Designing a nanobody against a nuclear transport factor 2 family protein

The target is a nuclear transport factor 2 family protein from Bacteroidota, and the sequence used here may be just one domain of it. The site spans helices, strands and loops, mixing aromatic and aliphatic side chains with charged ones, many of them glutamates.

Target sequence: MNMYKTESEKIQEVIELYFTGLYKGKKELLEEAFHQKMQLFGDINGEPYYREVGDFLDGVAKRESPESLGEDFRMKILSLEILGNIAVTKLHVPMFEFNYFDYLLLHKINGKWTVVSKSFIHFEN

Starting nanobody (VHH): QLQLVESGGGLVQAGGSMRLSCAASRNIKNYHMGWHRQAPGKQRELVAKIVVRVITYADSVKGRFTISRDNTKNTVYLQMNSLKVEDTAVYYCAAHDPTRFEDYWGQGTQVTVSS

Structure prediction before any mutation:
């Protein structure tokens, strides 16, 4: 068995923390995936959205999670591009009966991949 | 800013029925909707909420109250049957945006159940 991990595999582990954190509503998993200065931009039915990481984490922890609502876990990676110590990934994040699509930007900082930015949109299913 | 306006409250005899309506100023499909109530001298309490397809009721109203919504009319309803004097309260419509983490409240409608 291969004992080392590729950069793609390392990034996928961070994305799994992100998915699990969203699905279960666990801010500590998201905190592990995110840079402390991460900022979120989005579009909700044509309306701009912005949150700093702390407000996002608190909101996720306080709302009813997809898991508590009995939703199936259907989150997946659509694409991942790595260029040295930066990466971009496109994600499909179905929850609350909406199709969220995320672009995450990641940086490798001190040997660890971390999410530095999220830009998202959602569509009605 | 989402605006919520309740209607349908009033005076009803115990054992009677009443339907409350909550008209929203915009599309409610992105909101988790609910009804709360506040009796005199008590804290506001959840009565019913509808989150996507999951409906939750307070134990005190299960089997008697039904929440529903019509997204095409941007309206949420609370059908209240077998009313008791203990159901007397101001009933508030609430909306929670699970993406923005924002809560919106109506001004309330009085329901008074007489014996």
């Amino acid at each position: 068995m291969n004992m080392y991990k590729t950069e793609s595999e390392k990034i996928q582990e961070v994305i799994e923390l992100y998915f699990t954190g969203l699905y279960k509503g666990k801010k500590e998993l998201l905190e592990e995936a995110f840079h402390q200065k991460m900022q979120l931009f989005g579009d909700i039915n044509g309306e701009p959205y912005y949150r700093e990481v702390g407000d996002f984490l608190d909101g996720v922890a306080k709302r009813e999670s997809p898991e508590s609502l009995g939703e199936d876990f259907r989150m997946k990676i659509l694409s991942l591009e790595i260029l040295g110590n930066i990466a971009v990934t496109k994600l499909h994040v179905p929850m609350f009966e909406f199709n969220y699509f995320d672009y995450l930007l990641l940086h490798k900082i001190n040997g660890k991949w971390t999410v530095v930015s999220k830009s998202f949109i959602h569509f009605e299913n | 800013q989402l605006q919520l306006v309740e209607s349908g409250g009033g005076l009803v005899q115990a054992g009677g029925s009443m339907r409350l309506s909550c008209a929203a100023s915009r599309n409610i499909k992105n909101y988790h909707m609910g009804w709360h109530r506040q009796a005199p001298g008590k804290q506001r309490e959840l009565v019913a909420k509808i989150v996507v397809r999951v409906i939750t009721y307070a134990d005190s109203v299960k089997g008697r109250f039904t929440i529903s919504r019509d997204n095409t009319k941007n309206t949420v309803y609370l059908q209240m049957n077998s009313l008791k004097v203990e159901d007397t309260a101001v009933y508030y419509c609430a909306a929670h945006d699970p993406t923005r983490f924002e809560d919106y409240w109506g001004q309330g409608t009085q329901v008074t159940v007489s014996s």

All structures and outcomes here are computed predictions, and none comes from a bench measurement. Numbering is sequential along each chain and follows no antibody scheme.

At the start, the binder's CDR1 reaches target E47 and F98, CDR2 lies against target E64, L69, F96 and E97, and CDR3 covers a patch that includes target I44, Y49, F56 and F120. Each step is made on the best design so far, the baseline, and compared with it.

1. D103T changes a CDR3 aspartate that has no lasting contact with the target. Predicted affinity is essentially unchanged, so the baseline stays. The threonine finds no steady partner either, which probably explains why the swap matters so little.

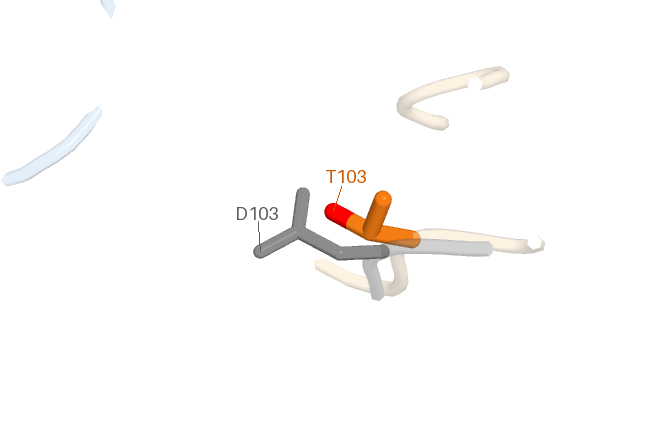
D103T, with no target residue near enough to draw; close-ups show the old side chain in gray, the new one in orange and target residues in blue. Only one of the repeated predictions is pictured each time, with dashes for its possible hydrogen bonds; a bond that most other predictions lack is treated as absent in the text.

2. K29R and N30Y come together in CDR1, where K29 has no steady partner and N30 rests against target F98. Predicted affinity is much higher, and both substitutions enter the baseline. R29 forms a salt bridge with target E124, while Y30 spans target I44, F98 and H122. Binder R100 also gains a hydrogen bond to the target E47 backbone. The charge pair and the broad ring could each help, but this step cannot divide the credit.

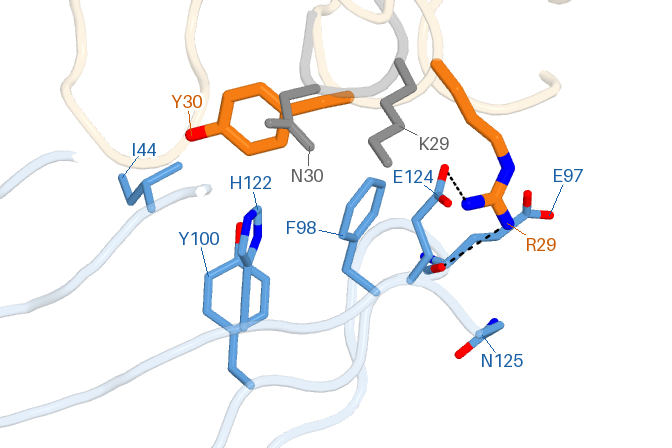
K29R and N30Y, with target I44, F98, H122 and E124 among the residues drawn.

3. V52Y replaces a CDR2 valine that sits against target F96 and E97. The substitution is predicted to diminish binding and is dropped. The tyrosine keeps E97 but loses F96, and binder Y30 parts from target I44 and H122. A compact side chain seems to fit better beside that phenylalanine.

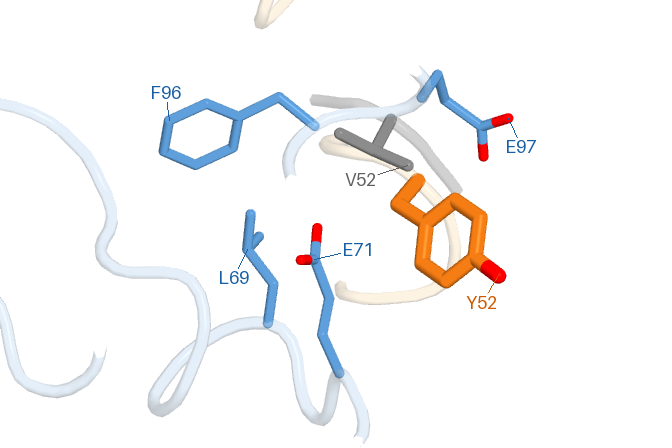
V52Y beside target L69, E71, F96 and E97.

4. N27D and R29Q alter CDR1 next to target E124, which N27 grazes and R29 holds in a salt bridge. Predicted affinity is far lower, so neither is kept. Q29 offers only a hydrogen bond to the glutamate, and D27 puts a like charge close to it. Lost attraction and added repulsion are both plausible causes.

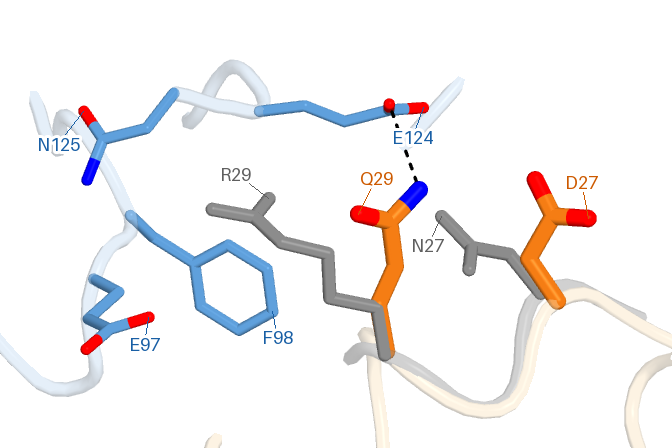
N27D and R29Q near target E97, F98, E124 and N125.

5. H96Y swaps a CDR3 histidine that only brushes target R63. This is predicted to boost binding, and Y96 joins the baseline. The tyrosine lies against R63, and the gain may reflect how well an aromatic face suits arginine's long chain and flat, charged end.

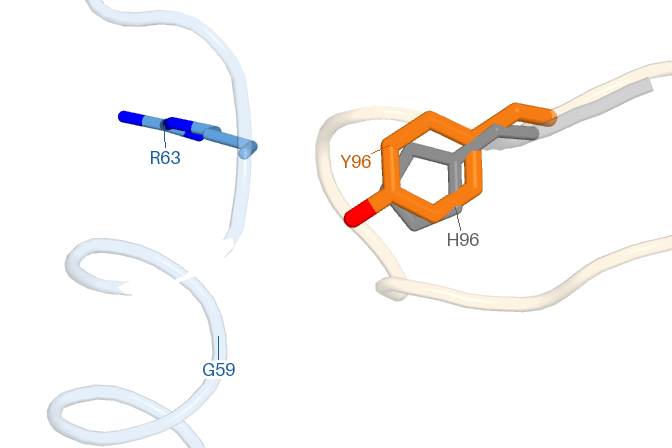
H96Y with target G59 and R63.

6. V54L lengthens a CDR2 side chain that touches target L69. Modelled affinity is lower, and valine stays. Leucine touches the same residue, so the contacts do not explain the loss.

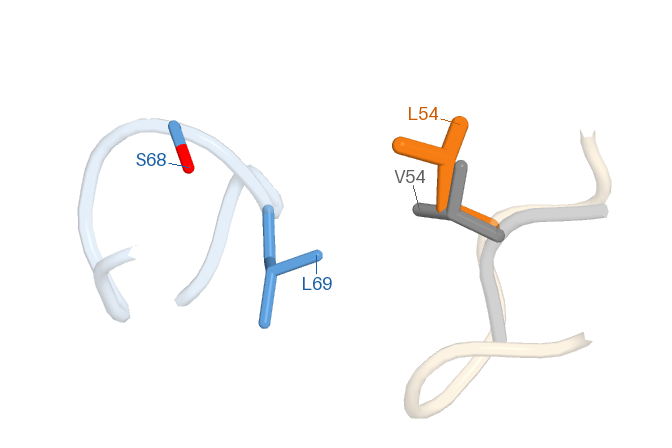
V54L next to target S68 and L69.

7. T99Y changes a CDR3 threonine that contacts target I44, Y49 and F120 and hydrogen-bonds to target Y100. Predicted affinity is higher, making this the new baseline. Y99 preserves a backbone hydrogen bond to target Y49 and nestles among target Y49, F56, F96, Y100 and F120. Filling this aromatic cluster probably outweighs losing the threonine's side-chain hydrogen bond. Binder R26, Y30 and Y31 also pick up target N45, while binder Y96 and F101 let go of target R63.

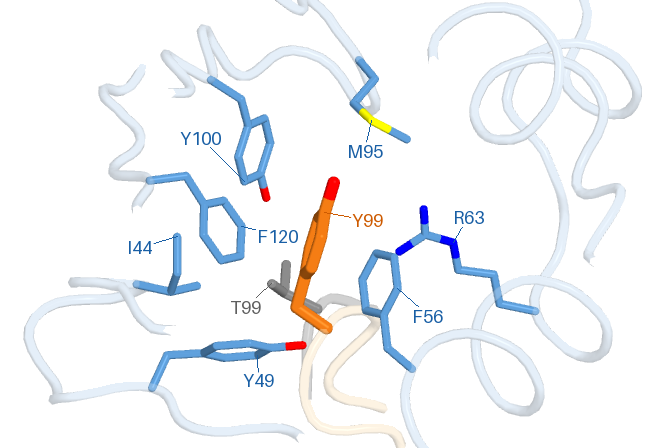
T99Y among target I44, Y49, F56, R63, M95, Y100 and F120.

8. P98D replaces a CDR3 proline that leans on target F96 and makes a backbone hydrogen bond to target R63. It is predicted to diminish binding sharply and is discarded. Aspartate retains both contacts, though binder R26 and Y31 lose their hydrogen bonds to target N45. The local contacts give no explanation; perhaps the loop needs proline's rigidity, or a charge is costly beside an aromatic ring.

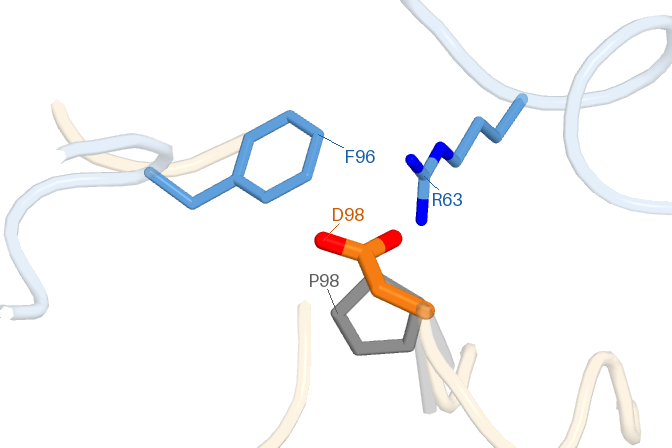
P98D with target R63 and F96.

9. Y30L exchanges the CDR1 tyrosine that now lies across target I44, N45, F98 and H122. Computed affinity is much lower, so tyrosine remains. Leucine reaches N45 and F98 but misses I44 and H122. This suggests that being hydrophobic is not enough, and that the ring's reach matters.

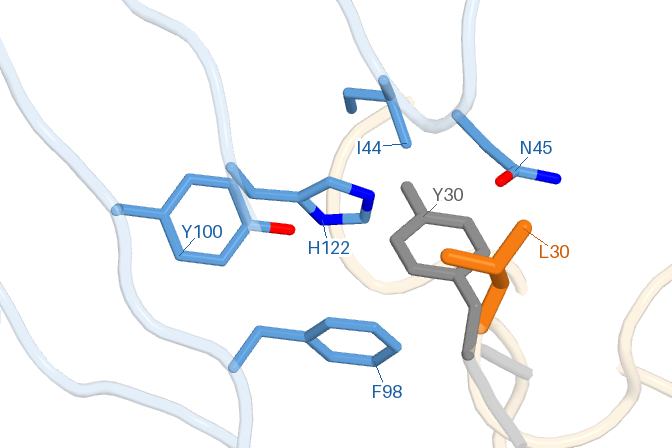
Y30L against target I44, N45, F98, Y100 and H122.

10. R26Y and P98W are made together. In CDR1, R26 hydrogen-bonds to the target N45 backbone, and in CDR3, P98 meets target R63 and F96. The pair is predicted to diminish binding greatly, and neither is retained. Y26 hydrogen-bonds to N45 and W98 adds target F98 and Y100, but binder R100 loses its bonds to the backbone of target I44 and E47. Removing proline may again disturb the loop, although R26Y could also be responsible.

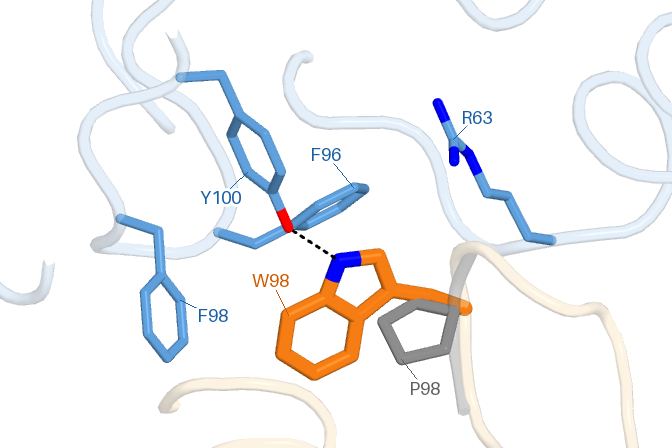
P98W beside target R63, F96, F98 and Y100.

11. V51W enlarges a CDR2 valine in contact with target E64 and L69. Predicted affinity comes out lower, leaving the baseline as it is. Tryptophan has the same partners, while binder R26 and Y31 lose hydrogen bonds to target N45, and binder R100 loses its bond to target I44. The extra bulk may shift how the nanobody sits.

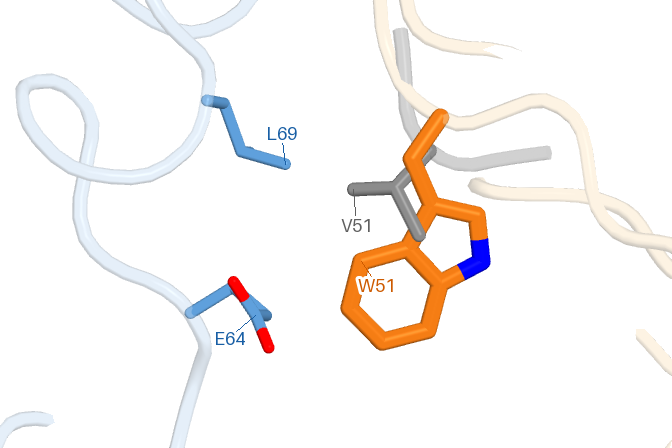
V51W with target E64 and L69.

12. Y30H puts histidine in place of the CDR1 tyrosine covering target I44, N45, F98 and H122. Expected affinity is far lower, and the substitution is set aside. Histidine touches I44 and F98 and hydrogen-bonds to N45, but misses H122. Asparagine and leucine miss it too, which supports the idea that this position needs tyrosine's length.

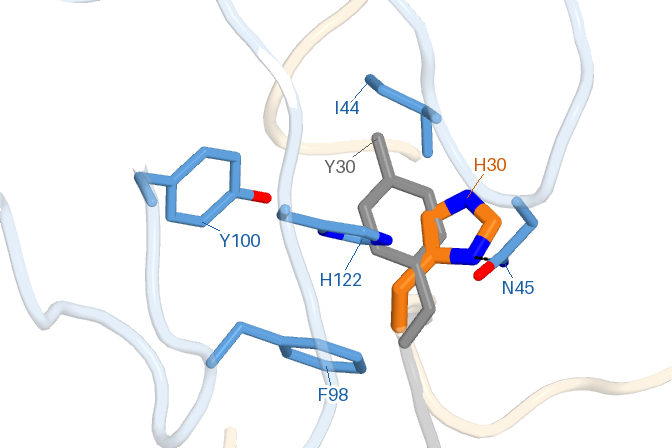
Y30H among target I44, N45, F98, Y100 and H122.

13. R29Y and R53I replace arginines in CDR1 and CDR2. R29 now lies along target F98 and E124, and R53 forms a salt bridge with target E97. Together they are predicted to diminish binding severely, so both arginines stay. Y29 keeps its predecessor's partners and adds a hydrogen bond to the E97 backbone, whereas I53 has no stable contact. The lost salt bridge is a likely contributor, but neither substitution is tested alone.

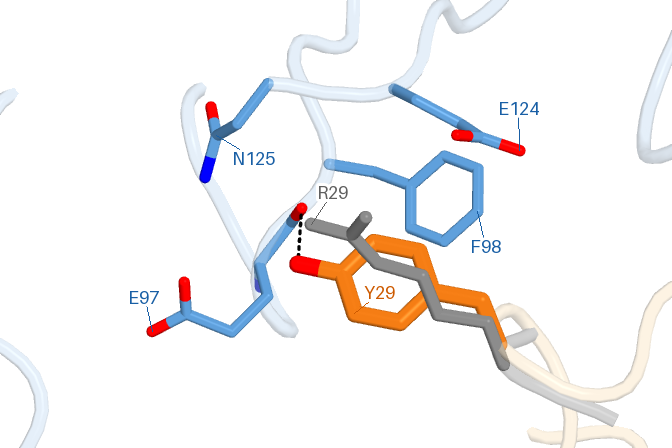
R29Y near target E97, F98, E124 and N125.

14. K49R changes the CDR2 lysine that pairs with target E64. The result is lower predicted affinity, and lysine is kept. Arginine makes the same salt bridge, but binder Y30 and Y31 lose target N45, and binder R100 loses its bond to the target I44 backbone. Accommodating the larger charged group may cost contacts elsewhere.

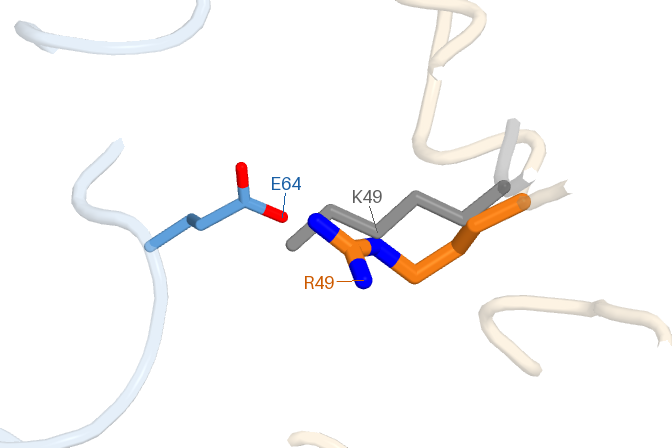
K49R with target E64.

15. V51Y places tyrosine at the CDR2 valine touching target E64 and L69. Predicted affinity is much lower, so valine stays. Tyrosine holds only L69, and binder Y31 and R100 lose the same hydrogen bonds as with tryptophan. Both results suggest that a large ring fits poorly here.

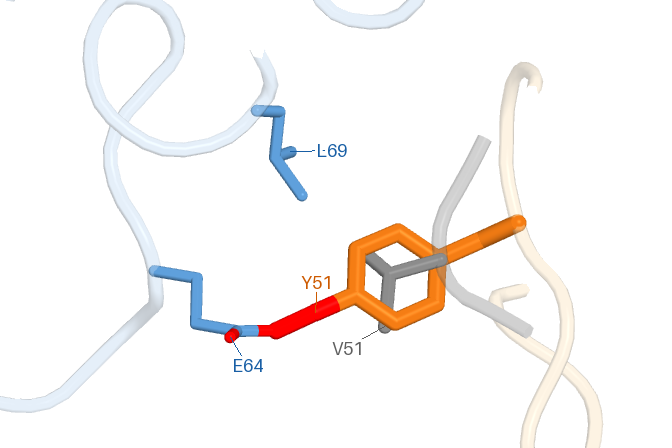
V51Y beside target E64 and L69.

16. R100L replaces a CDR3 arginine that hydrogen-bonds to the backbone of target I44, E47 and P48 and lies against target I44, Y49 and R51. This is predicted to diminish binding greatly and is not carried forward. The variant cannot be placed reliably on the target, so its contacts are unknown. Leucine's side chain cannot donate hydrogen bonds, so it probably removes an anchor.

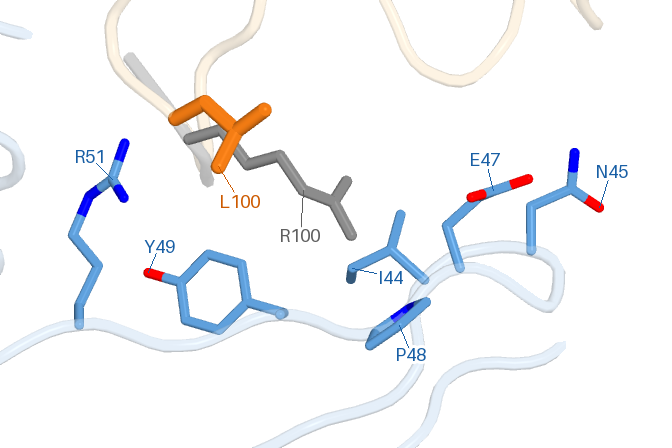
R100L with target I44, N45, E47, P48, Y49 and R51.

The best design overall is the baseline from step 7, carrying K29R, N30Y, H96Y and T99Y. Its predicted affinity is much higher than the starting nanobody's, and its interface is modelled with confidence.

Final sequence: QLQLVESGGGLVQAGGSMRLSCAASRNIRYYHMGWHRQAPGKQRELVAKIVVRVITYADSVKGRFTISRDNTKNTVYLQMNSLKVEDTAVYYCAAYDPYRFEDYWGQGTQVTVSS

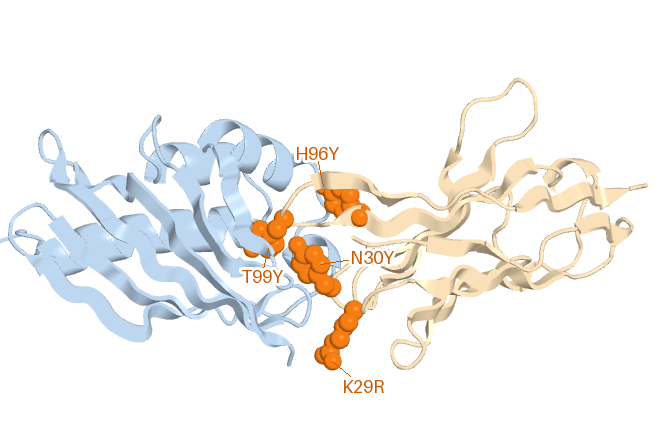
The whole final complex, with the target in pale blue, the binder in pale orange and the side chains that differ from the start as orange spheres.

For this target, the predictions favor tyrosine at binder position 30, long enough to span target I44, F98 and H122, and at position 99, within the target's aromatic cluster. They also favor binder Y96, although its contact with target R63 does not persist in the final model. Elsewhere in CDR3, they prefer proline at 98 and an arginine at 100 that bonds to the target backbone. Binder F101 and E102 supply hydrophobic contact and a salt bridge, but are never varied.

Facing target E124, E64 and E97, the favored design has positive side chains in binder R29, K49 and R53, though the evidence at 29 and 53 comes only from paired substitutions. The predictions argue against enlarging the binder's valines at 51, 52 and 54, shrinking Y30, replacing P98 or R100, or swapping K49 for arginine, and, less certainly, against placing an acid beside target E124.